Shaping a minibinder for a putative restriction endonuclease domain

A binding site has to trade water for protein. Covering its nonpolar groups can pay, but every polar group buried with them needs a new partner, and the binder must supply those partners without straining its own fold. Here a 78-residue minibinder faces that problem on a putative restriction endonuclease domain-containing protein from a Deltaproteobacteria bacterium.

Target: MWRRDAVLPLTARYIRVPPILAVEVGGREEGEPELREKAQWYLGRGVAVVWLVLPKTRDVVVVTAGGETRHAVGDRLTPHPALPGLAPAVERFFRQLPPAS

Starting binder: GFYVEIYKAKDAPKEIEDVISFIPYIYLNFPRLLDGEKLEFEDEKIEITVKKIDDDTLTITFTSVNSGRVLKATARRN

Predicted starting complex, target first:
């Protein structure tokens, strides 16, 4: 049963199927440790894979129950078996962002 | 903050990959989108808008300028 309060609100009467993928974007106030905690929360609720998109370092961290992998600009994400063929190039996540000042 | 949900996708069509690439930009411009601003990307030929469905749920709409095709995604508050 999902919690009702913040991330994936569910009623007490039934359980919705959790998403396969959750994507979180790092910001000025949420660094990597905070995002990893959220990733573990999603995984504990049945999400299969979490992507942590990190504008400060221009990396994407892919988190699963089996561990995590970090991907930098120049690489593609490794597709998850539950989402075959979904393997974006890391640079696409940052192409529309201004350069770091 | 909000996160974008992807449910069951037997195929991961190119449209999903294109939409996902804009998630960081949507996040960084979230206040402008919530105020009703339309974000246009002329070099990518796409327009992005956001509509609040309830306190915890948004619809993100991607419209191709050239074809008029519309793709929608759901974002949820965490």
């Amino acid at each position: 049963m999902w919690r009702r309060d913040a991330v994936l609100p569910l009623t007490a009467r039934y359980i919705r199927v959790p998403p396969i993928l959750a994507v979180e974007v790092g910001g000025r106030e949420e660094g990597e440790p905070e995002l990893r905690e959220k990733a573990q929360w999603y995984l504990g609720r049945g999400v299969a894979v979490v992507w942590l998109v990190l504008p400060k370092t221009r990396d994407v961290v892919v988190v699963t129950a089996g561990g995590e992998t970090r991907h930098a600009v120049g690489d593609r994400l490794t597709p998850h078996p539950a989402l075959p063929g979904l393997a974006p190039a890391v640079e696409r996540f940052f192409r529309q962002l201004p350069p770091a000042s | 903050g909000f996160y974008v949900e992807i449910y069951k996708a037997k195929d991961a069509p190119k449209e999903i990959e294109d939409v996902i690439s804009f998630i960081p930009y949507i996040y960084l411009n979230f206040p402008r989108l919530l105020d009703g601003e339309k974000l246009e990307f002329e070099d990518e030929k796409i327009e992005i808008t956001v509509k609040k469905i309830d306190d915890d749920t948004l619809t993100i709409t991607f419209t191709s300028v050239n074809s008029g095709r519309v793709l929608k995604a759901t974002a949820r508050r965490n």

Every structure and verdict here comes from computer prediction, with nothing measured in an assay. All swaps are in the binder, and each mutant is built on and compared with the reference, the best design so far.

Y3 lies in the binder's first strand, with no assignable contacts because the starting design has no reliable pose. Is Y3R predicted to bind more strongly? Yes, and it becomes the reference. R3 forms a salt bridge with target E24 and a hydrogen bond to target Y42. A flexible polar side chain probably suits these neighbors better than an aromatic ring.

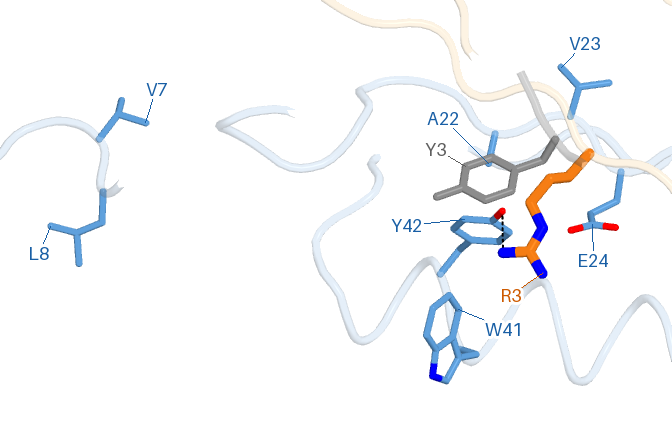
Y3R near target E24 and Y42, with the old side chain gray, the new one orange and target residues blue. Throughout, dashed lines are the polar contacts of just the one model drawn; the text goes by what most predictions agree on, which may be fewer bonds.

I20V/F41M changes a helix residue resting on target W51, P88 and F93, and a loop residue with no lasting contact. Does predicted binding go up, down or stay flat? It stays flat, so the reference stands. V20 keeps target W51 and P88 but loses F93, while M41 makes no steady contact. Binder E17 newly meets target P88, perhaps offsetting the loss.

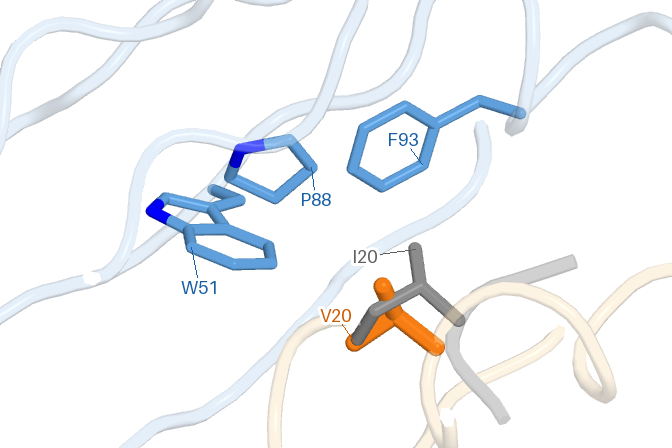
I20V with target W51, P88 and F93.

In the reference, strand residue V4 pairs its backbone with target V23, loop residue K8 grazes target I20, and T59 and T74, on later strands, make no steady contact. Which is predicted to bind more tightly, V4I/K8P/T59E/T74I or the reference? The mutant, so all four swaps carry forward. In a shifted pose, I4 keeps the pairing, P8 nestles against target V17, P19 and I20, and E59 hydrogen-bonds to target Y14. Proline's compact ring plausibly suits that nonpolar patch, though this comparison cannot divide the credit.

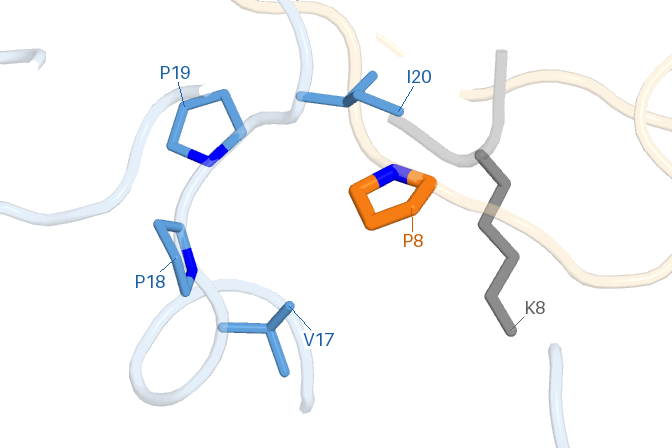
K8P beside target V17, P18, P19 and I20.

Binder I4 shares backbone hydrogen bonding with target V23. Is I4D predicted to enhance affinity, reduce it or leave it alone? To reduce it sharply. The pose moves, D4 loses steady contact, and binder I6 no longer pairs with target I20. Aspartate is a poor strand former and costly to bury, so even a backbone contact probably depends on the side chain behind it.

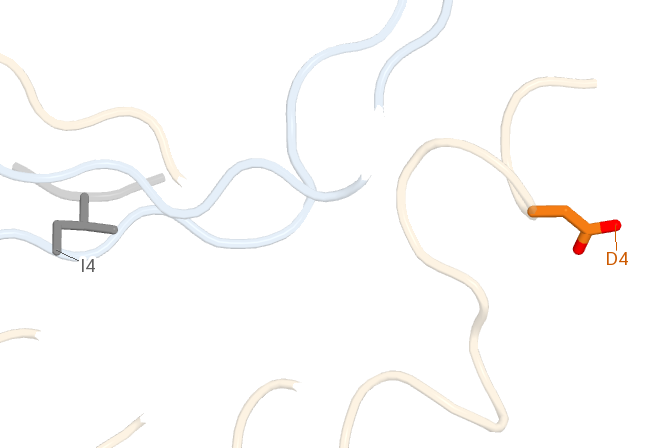
I4D, with the old binder laid onto the new pose and no target residue near enough to draw.

F2 pairs with and leans on target V25, helix residue E17 brushes target L86 and R92, Y25 on the same helix has no steady partner, and E59 bonds to target Y14. Should F2I/E17D/Y25L/E59D bind more strongly? No, it is predicted to bind more weakly. As the pose shifts, I2 keeps only the backbone pairing and D59 scarcely reaches target Y14. D17 gains a salt bridge with target R76 and L25 meets target Q96, but these gains apparently fall short, and no single swap can be blamed.

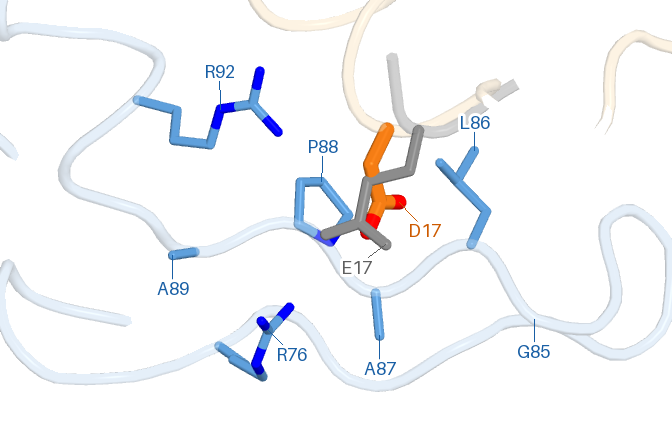
E17D among target R76, L86, P88 and R92.

I4V/D18K/P24V/E59T alters the binder's contacts with target V23 (from I4), F93 (from helix residue P24) and Y14 (from E59), while D18 has no steady partner. Up, down or flat for predicted binding? Far down, with no reliable pose left. V4 and T59 both occurred in an earlier design that had a pose, which casts suspicion on the helix swaps without convicting either.

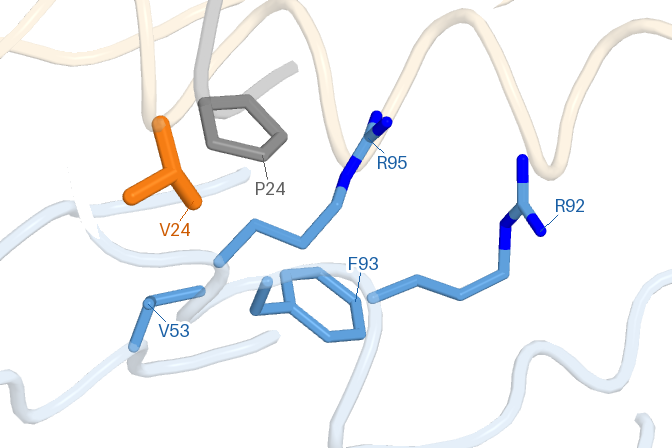
P24V near target V53, R92, F93 and R95.

R69, in the binder's fourth strand, makes no lasting contact with the target. Which does the prediction favor, R69A or the reference? The reference, by a wide margin. The mutant cannot be placed with confidence. Contacts do not explain this, though the arginine may support the binder's fold or charge balance.

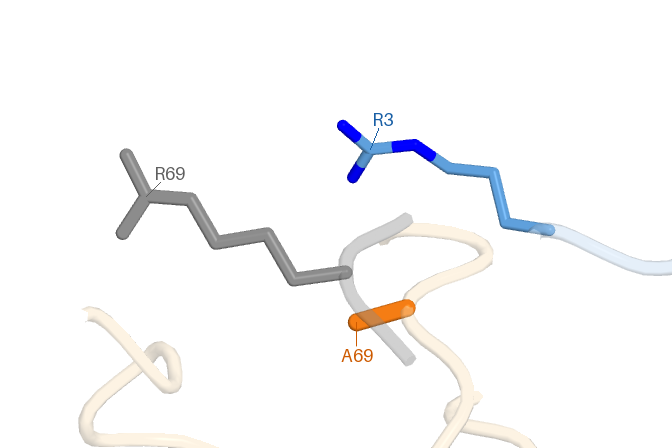
R69A laid onto the earlier design's pose, with target R3.

G1 skims target V25, G27 and E30, P8 sits on target V17, P19 and I20, E17 brushes target L86 and R92, and E59 bonds to target Y14. Is the expected effect of G1S/P8L/E17Y/E59D affinity-enhancing, reducing or neutral? Strongly reducing. Y17 packs along target L86, A87 and P88, but the pose shifts, L8 moves to target L83, and S1 and D59 lose contact. Gains on the helix probably cannot repay the disruption around the first strand.

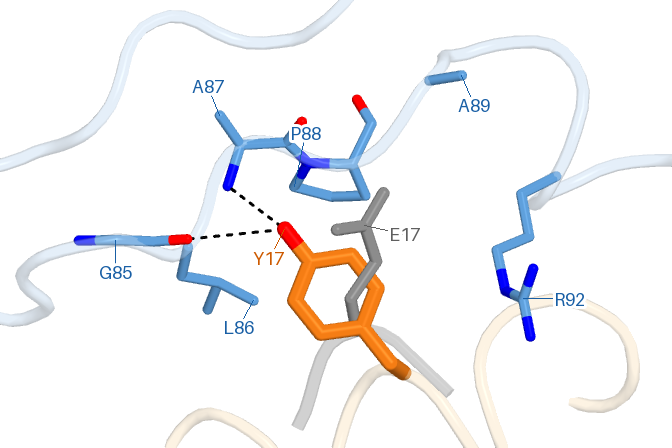
E17Y beside target G85, L86, A87, P88 and R92.

Binder E17 only lightly touches target L86 and R92. Is E17T predicted to tighten binding? No, it appears far weaker, and no dependable pose remains. Such light contacts hardly explain so large a loss. Threonine's lower helix propensity or the missing negative charge near target R92 may contribute.

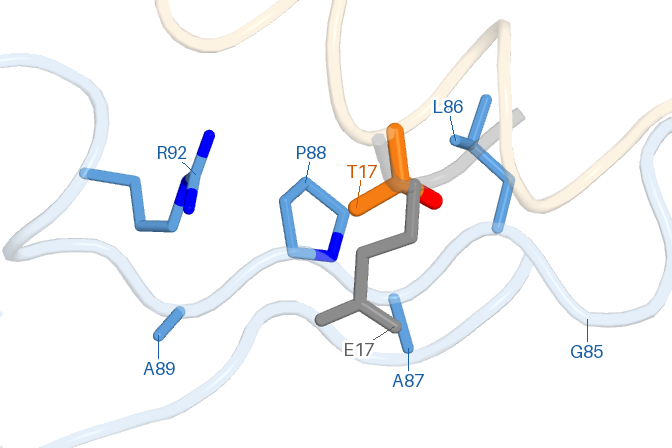
E17T beside target L86, P88 and R92.

I4 pairs with target V23, its neighbor E5 touches target P19 and hydrogen-bonds to Y42, K72 rests on target Y14, and T63 has no steady partner. Which way does I4A/E5Y/T63E/K72M move predicted binding, if at all? Steeply down, leaving no trustworthy pose. Alanine may weaken the strand and tyrosine may crowd target Y42, but the four effects cannot be separated.

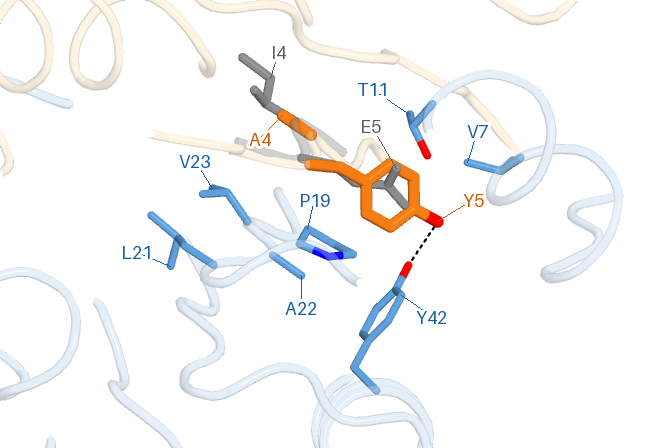
E5Y and I4A near target P19, L21, V23 and Y42.

Binder P8 lies against target V17, P19 and I20. Between P8L and the reference, which is modelled to bind more tightly? The reference. The pose shifts and L8 keeps only target I20. Since both residues are nonpolar, proline's shape and its restraint on the backbone probably matter more than hydrophobicity alone.

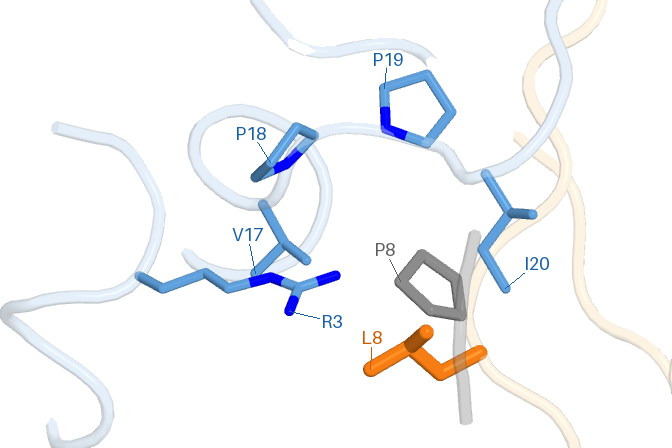
P8L with target V17, P18, P19 and I20.

F2 pairs with target V25, R3 lies on target E24 and Y42, I6 pairs with target I20 and L21, and E17 grazes target L86 and R92. How does F2L/R3Q/I6E/E17A classify for predicted affinity? As greatly reducing, with no credible pose. Putting a charge where I6 packed on target L21 is a plausible cause, though three other swaps accompany it.

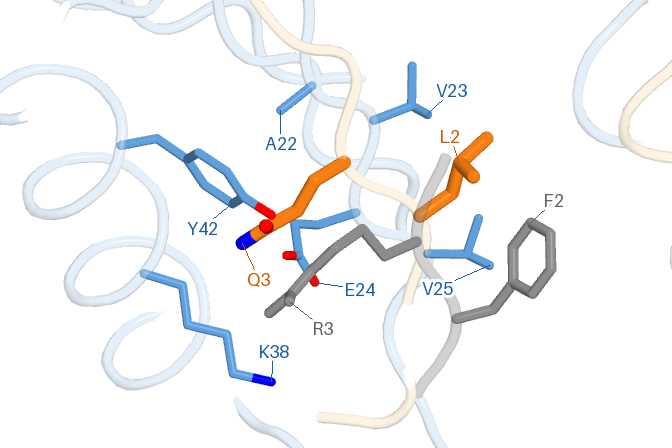
R3Q and F2L laid onto the earlier design's pose, near target E24, V25, K38 and Y42.

Binder R3 rests on target E24 and Y42. Is R3Y, which restores the starting residue, expected to bind more strongly? No, much more weakly. Y3 packs on target A22 and Y42 in a shifted pose, while binder F2 loses its pairing with target V25 and binder E5 its bond to target Y42. The rigid ring seems to unsettle its strand neighbors.

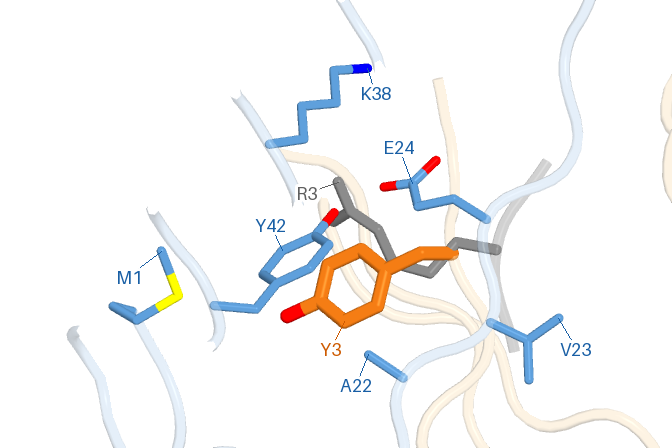
R3Y among target A22, E24, K38 and Y42.

Y7, late in the binder's first strand, packs against target P18 and P19. Does Y7W send predicted binding up, down or nowhere? Down. W7 adds contact with target I15 and a hydrogen bond to the backbone of target V17, but the pose moves and binder P8 leaves target V17 and P19. The larger ring probably gains its contacts at its neighbor's expense.

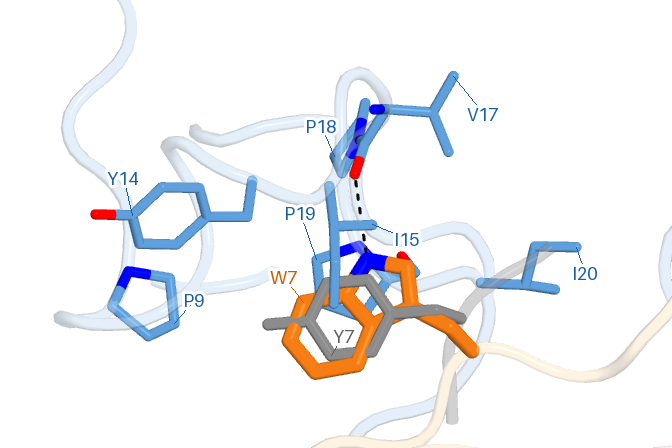
Y7W near target I15, V17, P18 and P19.

F2 pairs with and packs on target V25, while helix residue P13 has no steady contact. Which is computed to bind more tightly, F2I/P13A or the reference? The mutant, by a large margin, and it becomes the reference. I2 keeps the backbone pairing, and in the new pose A13 meets target L83 and P84, binder I16 reaches target L21, and binder I23 reaches target F93. Alanine may let the helix seat better and isoleucine may favor the strand, but neither swap is tested alone.

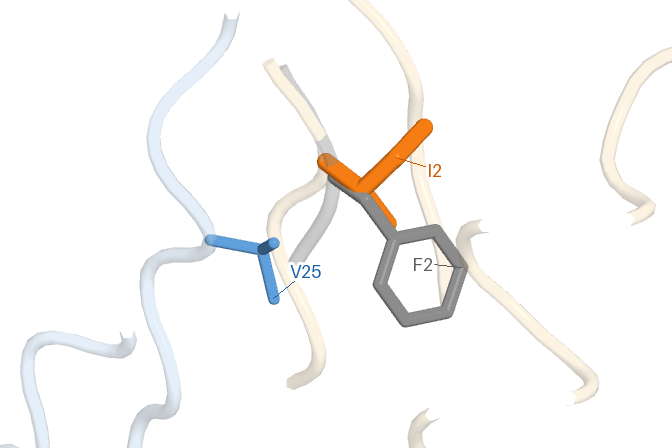
F2I beside target V25.

Binder I2 pairs with target V25, and P24 sits on target F93. Is I2Y/P24W predicted to be enhancing, reducing or neutral for affinity? Heavily reducing. Y2 keeps the pairing and W24 spreads over target V25, V53, P55, F94, Q96 and L97, yet binder A13 leaves target L83 and P84, and binder P8 leaves target P19. The added bulk may pry the binder from its better seat.

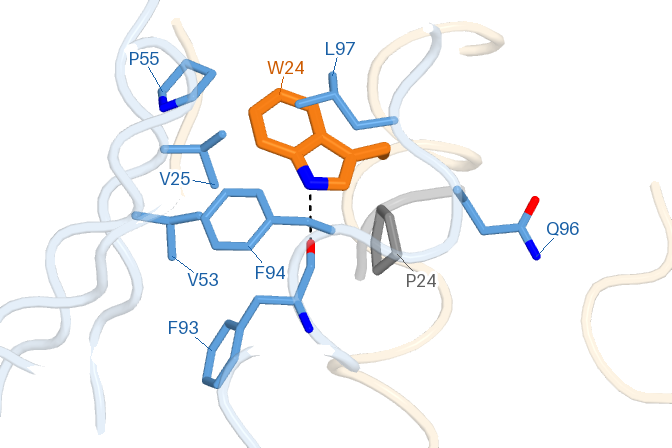
P24W among target V25, V53, P55, F93, F94, Q96 and L97.

R3 touches target E24 and hydrogen-bonds to Y42, and helix residue L28 lies on target Q96. Is R3T/L28S predicted to bind more strongly? No, it appears comparable, and the reference stays. T3 packs on target Y42 and hydrogen-bonds to target K38, while S28 just skims target Q96. Position 3 apparently can do without a positive charge if it offers another polar contact.

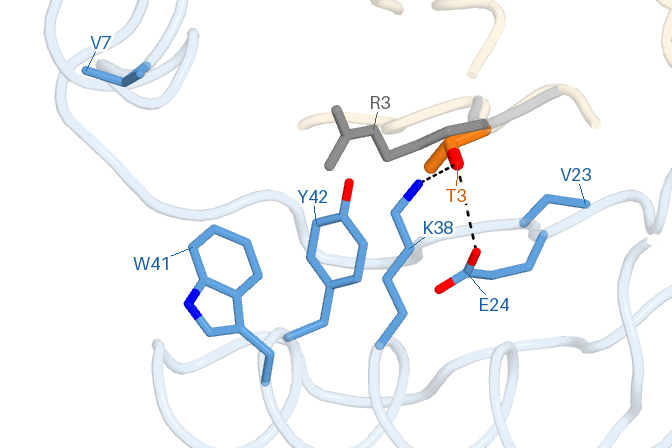
R3T near target E24, K38 and Y42.

Y7 covers target I15, P18 and P19, helix residue Y27 packs on target V25 and P55 and bonds to the backbone of target F93, and F41 and T61 have no steady partners. Is predicted binding up, down or flat for Y7F/Y27H/F41A/T61I? Down. F7 still lies on both prolines, A41 grazes target Q96 and I61 finds no partner, while H27 keeps only target V25. Losing the tyrosine's reach at position 27 is a likely, though unisolated, cause.

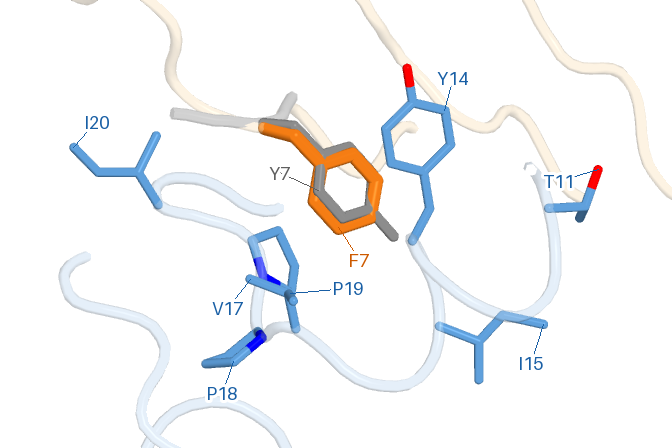
Y7F with target Y14, I15, P18 and P19.

The best design overall is the F2I/P13A mutant, which also carries Y3R and V4I/K8P/T59E/T74I. It has a confident modelled interface and is predicted to bind far better than the start.

Final binder: GIRIEIYPAKDAAKEIEDVISFIPYIYLNFPRLLDGEKLEFEDEKIEITVKKIDDDTLEITFTSVNSGRVLKAIARRN

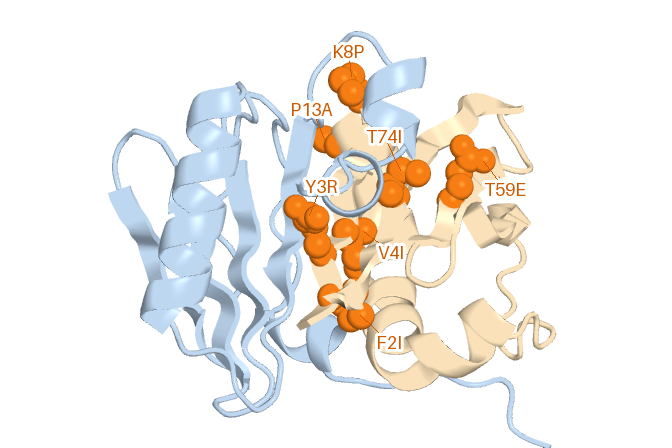
The final complex, with the target pale blue, the binder pale orange and side chains that differ from the start as orange spheres.

The predictions favor a binder that pairs its first strand with target I20, L21, V23 and V25, using strand-forming nonpolar residues, here isoleucines, at positions 2, 4 and 6. Between them, polar side chains suit positions 3 and 5 beside target Y42, with arginine or apparently threonine serving at 3. Tyrosine at 7 and proline at 8 fit the target loop around P18 and P19.

In the favored model, the binder's helix supplies the rest. A small residue at 13 meets target L83 and P84, and I16, I20, I23 and P24 cover the nonpolar surface formed by target L21, W51, L86, P88 and F93. Binder E17 and S21 engage target R92, and Y27 reaches target P55 and the backbone of F93.

The predictions disfavor aspartate at binder position 4, tyrosine at 3, tryptophan at 7, leucine at 8, threonine at 17 and alanine at 69, even though R69 makes no steady target contact. Added bulk at 2 and 24 together also fares poorly. Above all, they discourage enlarging one side chain's reach at the cost of contacts along the strand and helix.